Nanobody variants against an Actinomycetes antitoxin VbhA domain-containing protein

The site on this antitoxin VbhA domain-containing protein from Actinomycetes posed a problem of mixed chemistry. Its largely helical surface set leucines and aromatic rings beside polar and charged side chains, so a binder had to cover oily groups without stranding polar ones away from water. All structures and binding effects described here came from computational prediction, not laboratory measurement.

Target sequence: MAVSGDPEWAECYPDLFAELTIEQKWSVHNTIASNEMAGWEPTRGNVADLIALTRGAITLEEFVRRGREGLAAKQTSCDDHGCGVHL

Starting nanobody, 123 residues: QVQLQESGGGLVQPGGSLRLSCAASGFTSDPDSMSWVRQAPGEGREWVSDILWELPFTFYADSVKGRFTIARDNVKNTLYLLMDSLKSDDTAVYYCARSRVLPKLDIGAADHWGQGTQVTVSS

Folding the sequences together gives this model.
């Protein structure tokens, strides 16, 4: 069943999602949601990197490199990520 | 000498479950990603799921999200696809792939493919 309107993560970062189709927005949202269930806590930069990977703007190697840098500097505080975690 | 070998396919009723396995042998290094890709009769290949090796991160096609789970066992060098709530549309040959590029982005870019295992979902 199609969901009307944008997913929560696209509303959280409308500038990052702006060039994606509705199908791409849901695909990225669902990727974030499934990895959140596994314990991932995305930053804005992580979301931007995921979108860049999805669009082919960065390689898998670069996505992994950036992701490992973010893991080492994992943020535990709330920043501009004010949209709730969807559970 | 390098080889990917899928197993675990079969005939199952709608709503049923299967676990697919992909045993990797002969590789001297870890992959960047491993993936499941499927091909229904008369259709092109469709990406299903990816798992990254150096970053614990997974991707799923929208058509299988919430029903399929990709997992790995590094001790056994084995990739799994746990398939629940199977539908007739899931009928396909399922291939395991090893890649430096996500098949989601370029399905033909995988470095190594298995021979495939048939999954048939019919009433």
């Amino acid at each position: 069943m199609a969901v009307s309107g944008d997913p929560e993560w696209a509303e959280c970062y409308p500038d990052l999602f702006a060039e994606l189709t509705i199908e791409q927005k849901w695909s990225v949202h669902n990727t974030i949601a499934s990895n959140e269930m596994a314990g991932w806590e995305p930053t804005r930069g992580n979301v931007a990197d995921l979108i860049a990977l999805t669009r082919g703007a960065i390689t898998l190697e670069e996505f992994v490199r950036r992701g490992r840098e973010g893991l080492a500097a994992k943020q535990t505080s709330c920043d501009d990520h004010g949209c709730g975690v969807h559970l | 000498q390098v080889q990917l070998q899928e197993s675990g396919g079969g005939l199952v009723q709608p709503g049923g479950s299967l676990r697919l396995s992909c045993a990797a042998s002969g590789f001297t290094s870890d992959p960047d990603s491993m993936s499941w890709v499927r091909q229904a009769p008369g259709e092109g290949r469709e990406w299903v799921s990816d798992i990254l090796w150096e970053l614990p991160f997974t991707f799923y096609a929208d058509s299988v999200k919430g029903r399929f789970t990709i997992a790995r066992d590094n001790v056994k060098n084995t990739l799994y696809l746990l398939m629940d709530s199977l539908k007739s549309d899931d009928t396909a040959v399922y291939y395991c792939a090893r890649s430096r590029v996500l098949p989601k982005l370029d399905i033909g870019a995988a470095d190594h493919w298995g021979q495939g295992t048939q999954v048939t979902v019919s009433s």

Numbering ran sequentially along each chain and followed no antibody scheme. Each mutant was made from the best design so far, called the reference, and compared with it.

Once L105D was introduced, the binder was predicted to be neither tighter nor weaker, and the start remained the reference. Leu105 in CDR3 had only grazed target Leu53, and aspartate made no lasting contact, so there was probably little to lose.

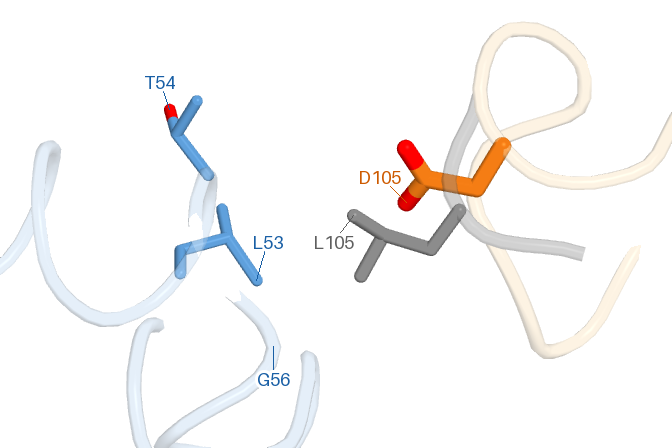
L105D near target Leu53, Thr54 and Gly56, with the old side chain gray, the new one orange and target residues blue. Only one of the repeated predictions is pictured each time, with dashes for its possible hydrogen bonds; a bond that most other predictions lack is treated as absent in the text.

Given F57Y, the mutant was expected to fall far short of the reference. Phe57 in CDR2 had nestled among target Thr31, Asn35, Trp40, Leu50 and Phe63, whereas the mutant could not be placed reliably on the target. Tyrosine adds only a hydroxyl, which suggested a snug, largely nonpolar pocket with no room or partner for that group.

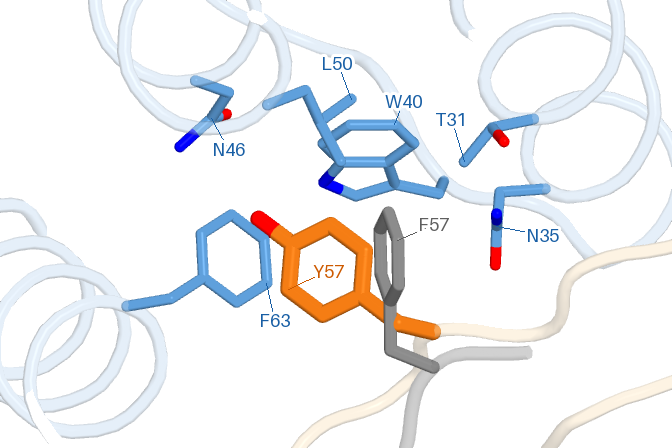
F57Y among target Thr31, Asn35, Trp40, Asn46, Leu50 and Phe63.

The L52I mutant's predicted affinity was higher, and it became the reference. Both isomers at this CDR2 position lay against target Leu60 and Phe63. Elsewhere, binder Leu55 lost touch with target Val64, and binder Phe59 with target Leu53. Branching nearer the backbone may have suited the loop, but the contacts did not explain the gain.

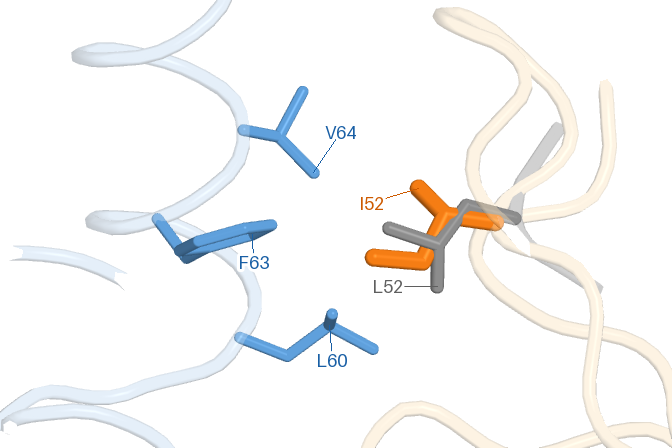
L52I beside target Leu60, Phe63 and Val64.

When T58L was modelled, it came out ahead of the reference and was carried forward with L52I. Thr58 in CDR2 had formed both a backbone hydrogen bond and a further hydrogen bond to target Asn35, and leucine kept only the former. The threonine hydroxyl thus seemed dispensable, although no new contact accounted for leucine's advantage.

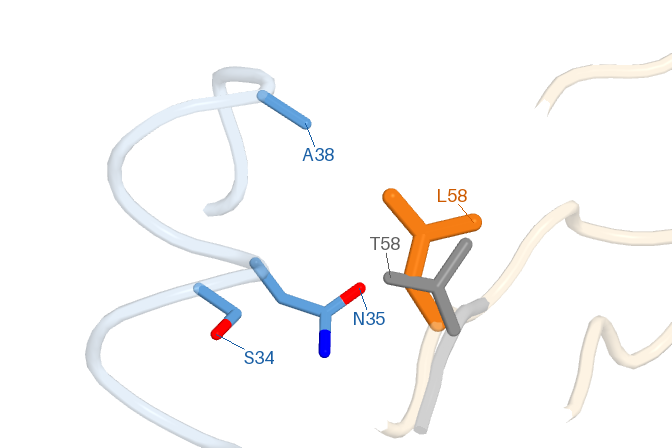
T58L near target Ser34, Asn35 and Ala38.

Computed affinity after E54D stood below that of the reference. Glu54 in CDR2 had touched target Val64 and formed a salt bridge with target Arg68. Aspartate kept only the bridge, and the binder shifted. Binder Leu55, Leu58 and Phe59 gained contact with target Arg68, Asn35 and Leu53, respectively, but Phe59 left target Leu50, and binder Ile52 left target Leu60 and Phe63. Holding the bridge with a shorter side chain may have cost better nonpolar packing.

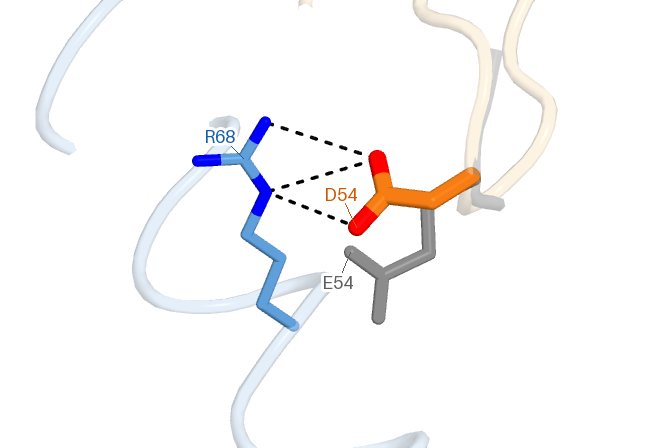
E54D and target Arg68, with the old binder laid onto the new pose.

Once F57G was introduced, the binder became far weaker in prediction. Glycine removed the ring that had reached target Trp40, Leu50, Phe63 and their neighbours, and no dependable bound arrangement emerged. An empty pocket and a floppier CDR2 were both plausible causes.

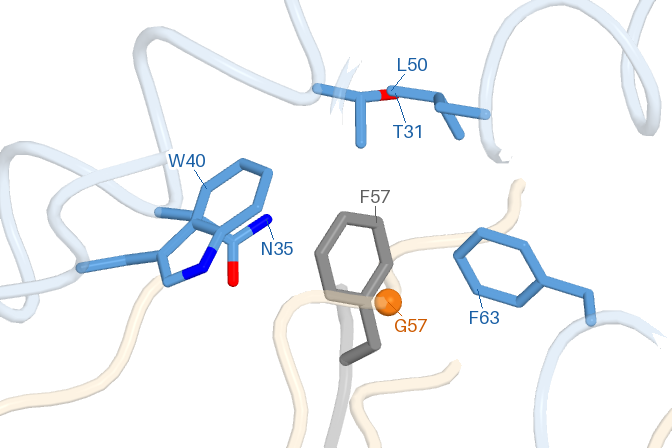
F57G among target Thr31, Asn35, Trp40, Leu50 and Phe63.

Given F57R, the mutant was expected to bind far less well than the reference. Arginine still met target Trp40 and Phe63 but gave up target Thr31, Asn35 and Leu50, and new packing of binder Leu58 against target Asn35 did not compensate. Its flat but charged tip was probably a poor substitute for a neutral ring.

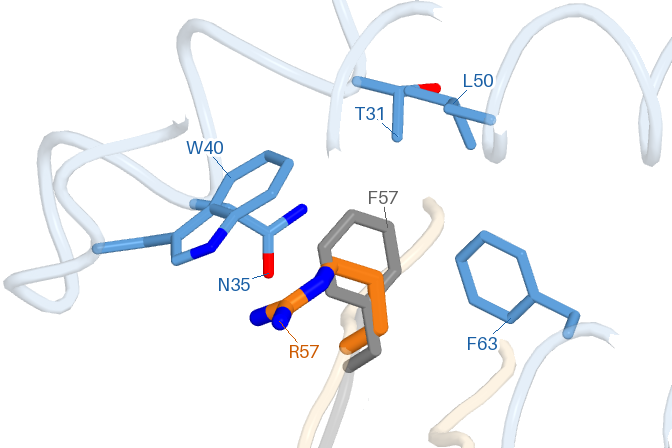
F57R with target Thr31, Asn35, Trp40, Leu50 and Phe63.

The F57K mutant's modelled affinity was lower than the reference's. Of the ring's partners on the target, lysine retained only Asn35 and Trp40, while binder Leu58 again settled against Asn35. A slender, charged chain presumably filled the pocket badly, though the contacts did not show why it suffered less than arginine.

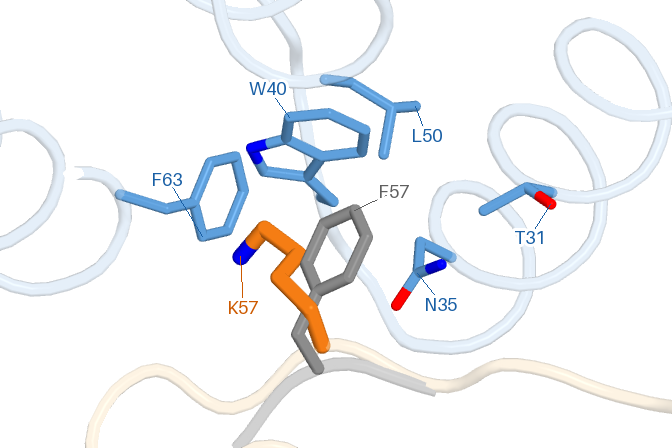
F57K beside target Thr31, Asn35, Trp40, Leu50 and Phe63.

When F57H was modelled, it came out far behind the reference. The phenylalanine's seat against target Trp40, Leu50 and Phe63 gave way to a complex too uncertain to interpret. Histidine is aromatic but smaller and more polar, so aromaticity alone appeared insufficient.

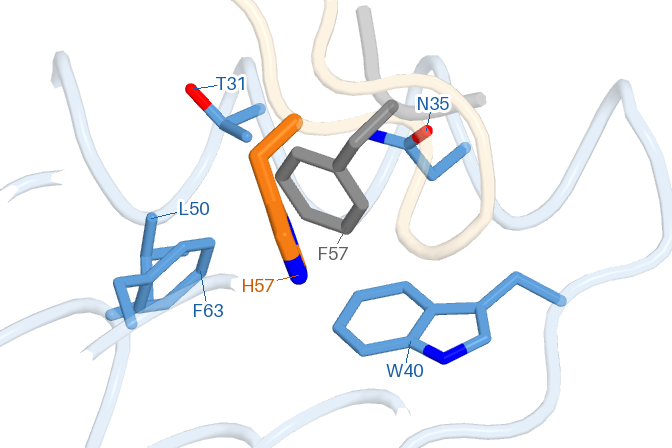
F57H among target Thr31, Asn35, Trp40, Leu50 and Phe63.

Predicted affinity after D32Y stood above that of the reference, and the edit joined L52I and T58L. At this CDR1 position, aspartate and tyrosine alike merely brushed target Leu60, so direct contact did not explain the improvement. Removing a charge near a nonpolar patch, or steadying the loop, might have helped.

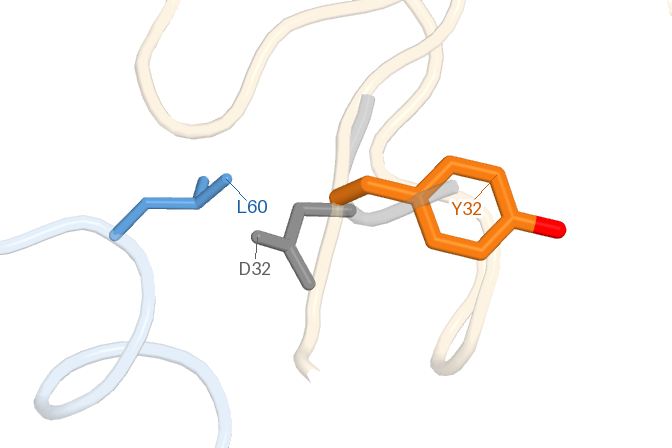
D32Y near target Leu60.

Once E54W was introduced, the binder was computed to be weaker. In this reference, binder Glu54 rested against target Val64 and Arg68. Tryptophan lay against Arg68 and added a backbone hydrogen bond to it, but left Val64. Binder Lys65 also lost its hydrogen bond to target Asn30, and binder Leu102 its contact with target Leu60. The bulky ring seemed to buy a local interaction at the expense of the wider fit.

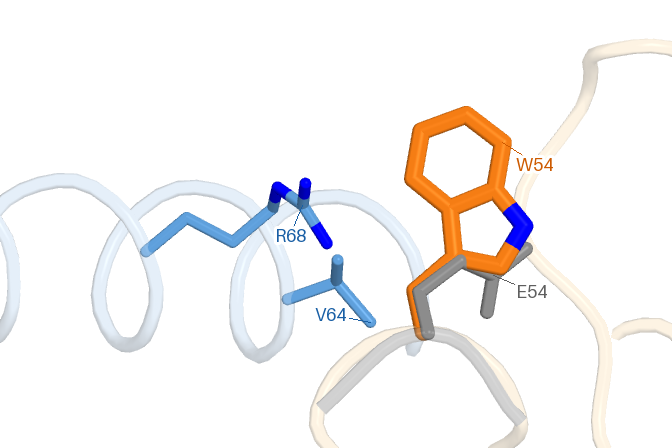
E54W beside target Val64 and Arg68.

Given S33F, the mutant was expected to fall short of the reference. Ser33 in CDR1 had scarcely reached target Leu60, whereas phenylalanine pressed against it, as binder Pro31 now did too. However, binder Leu102 came away from target Leu53 and Leu60, and the hydrogen bond from binder Lys65 to target Asn30 disappeared. CDR1 may have crowded CDR3 off a surface it already covered.

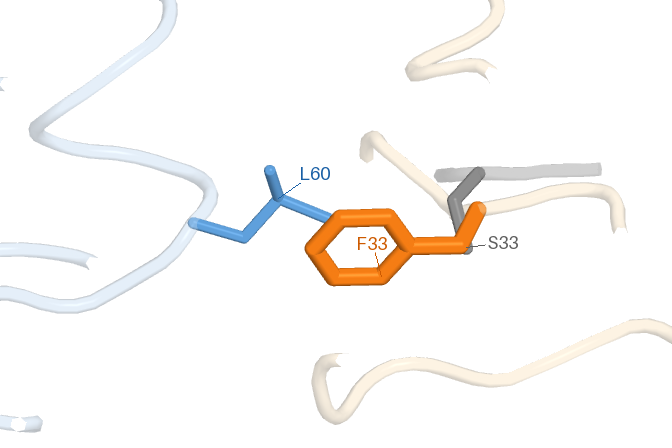
S33F near target Leu60.

The F57H mutant, made this time on the reference carrying D32Y, again had far lower predicted affinity. Binder Phe57 had occupied the same pocket as before, and histidine once more yielded no trustworthy placement. The improvement in CDR1 apparently did not relieve the dependence on the phenyl ring.

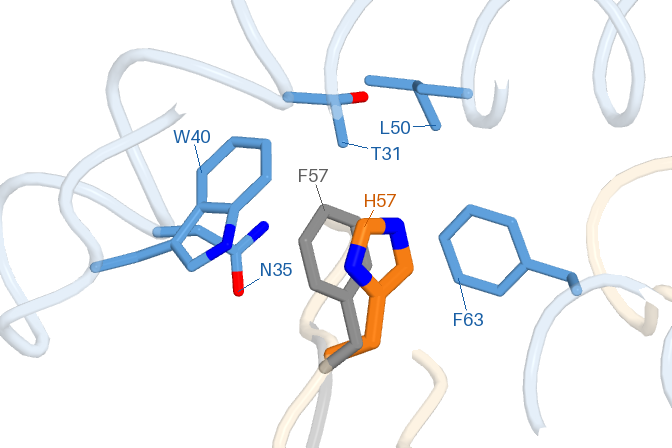
F57H laid onto the earlier design's pose, with target Thr31, Asn35, Trp40, Leu50 and Phe63.

When S99D was modelled, it came out behind the reference. Both side chains at this CDR3 position only skimmed target Leu60, but nearby binder Leu102 lost its packing against that residue. The added charge may have acted indirectly, by altering the loop.

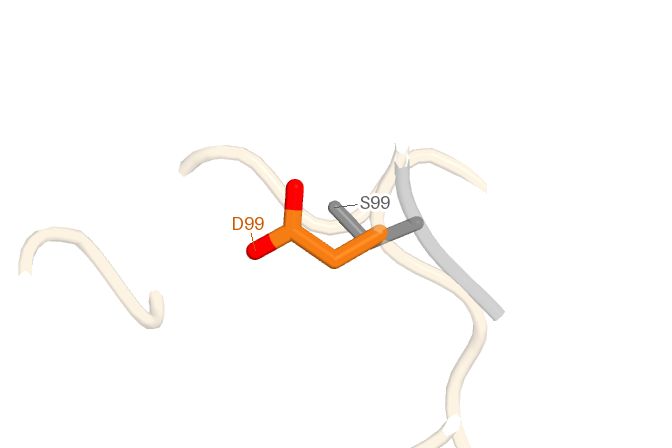
S99D, with no target residue close enough to be drawn.

Computed affinity after S33R stood far below that of the reference. Serine's faint contact with target Leu60 vanished, and arginine found no stable partner on the target. Binder Phe59 also parted from target Leu50, and binder Lys104 lost its hydrogen bond to target Ser27. As with phenylalanine, bulk here seemed to disturb other contacts, and the charge perhaps deepened the penalty.

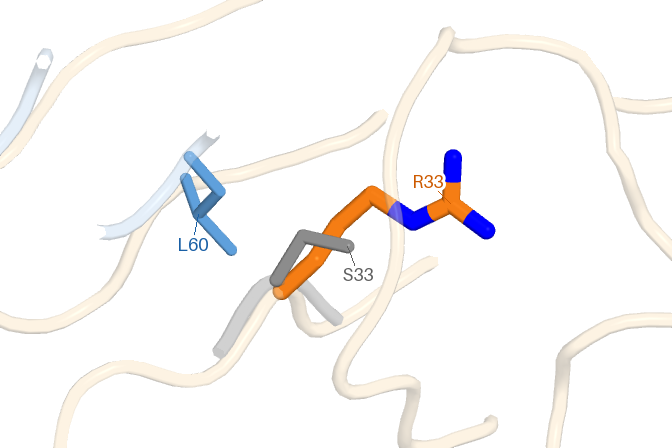
S33R near target Leu60.

Once V101F was introduced, the binder was predicted to hold about as tightly as the reference, and the edit was not kept. Valine and phenylalanine both stayed at the fringe of target Leu60, so the larger CDR3 side chain apparently added no useful packing.

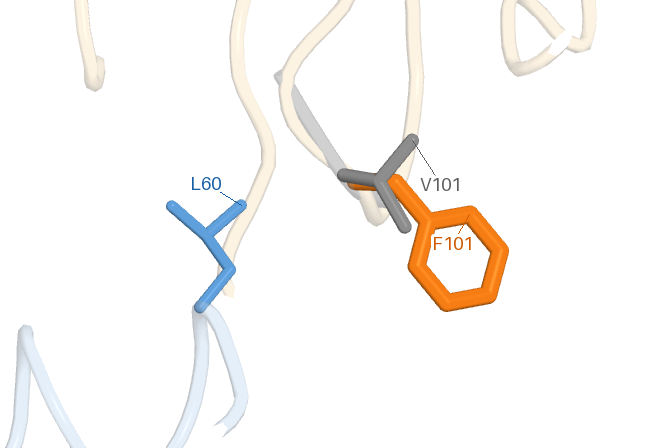
V101F near target Leu60.

The best design overall carried D32Y, L52I and T58L. It was predicted to bind far better than the start, and its interface was modelled with confidence.

Final sequence: QVQLQESGGGLVQPGGSLRLSCAASGFTSDPYSMSWVRQAPGEGREWVSDIIWELPFLFYADSVKGRFTIARDNVKNTLYLLMDSLKSDDTAVYYCARSRVLPKLDIGAADHWGQGTQVTVSS

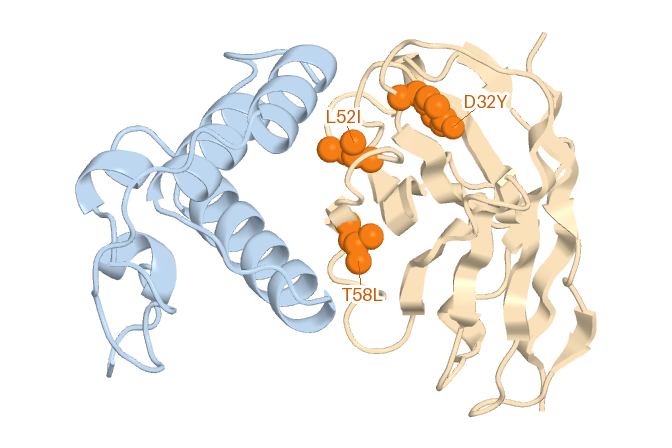
The whole final complex, with the target pale blue, the binder pale orange and the side chains that differ from the start as orange spheres.

Above all, the predictions favored phenylalanine at binder position 57, set among target Thr31, Asn35, Trp40, Leu50 and Phe63. Around it they preferred isoleucine at 52, against target Leu60 and Phe63, and leucine at 58, with its backbone hydrogen bond to target Asn35. Glutamate at 54, beside target Val64 and Arg68, did better than either a shorter or a bulkier residue. In CDR1 they favored tyrosine over aspartate at 32 and a small serine at 33, while CDR3 positions 101 and 105 were indifferent to the edits tried.

The changes to avoid, by these predictions, were polarity, charge or a missing ring at binder position 57, bulk at 33 and a negative charge at 99. Several poorer mutants also separated binder Phe59 from target Leu50 or binder Leu102 from target Leu60, suggesting that this target rewarded keeping its nonpolar patches covered more than adding a contact nearby.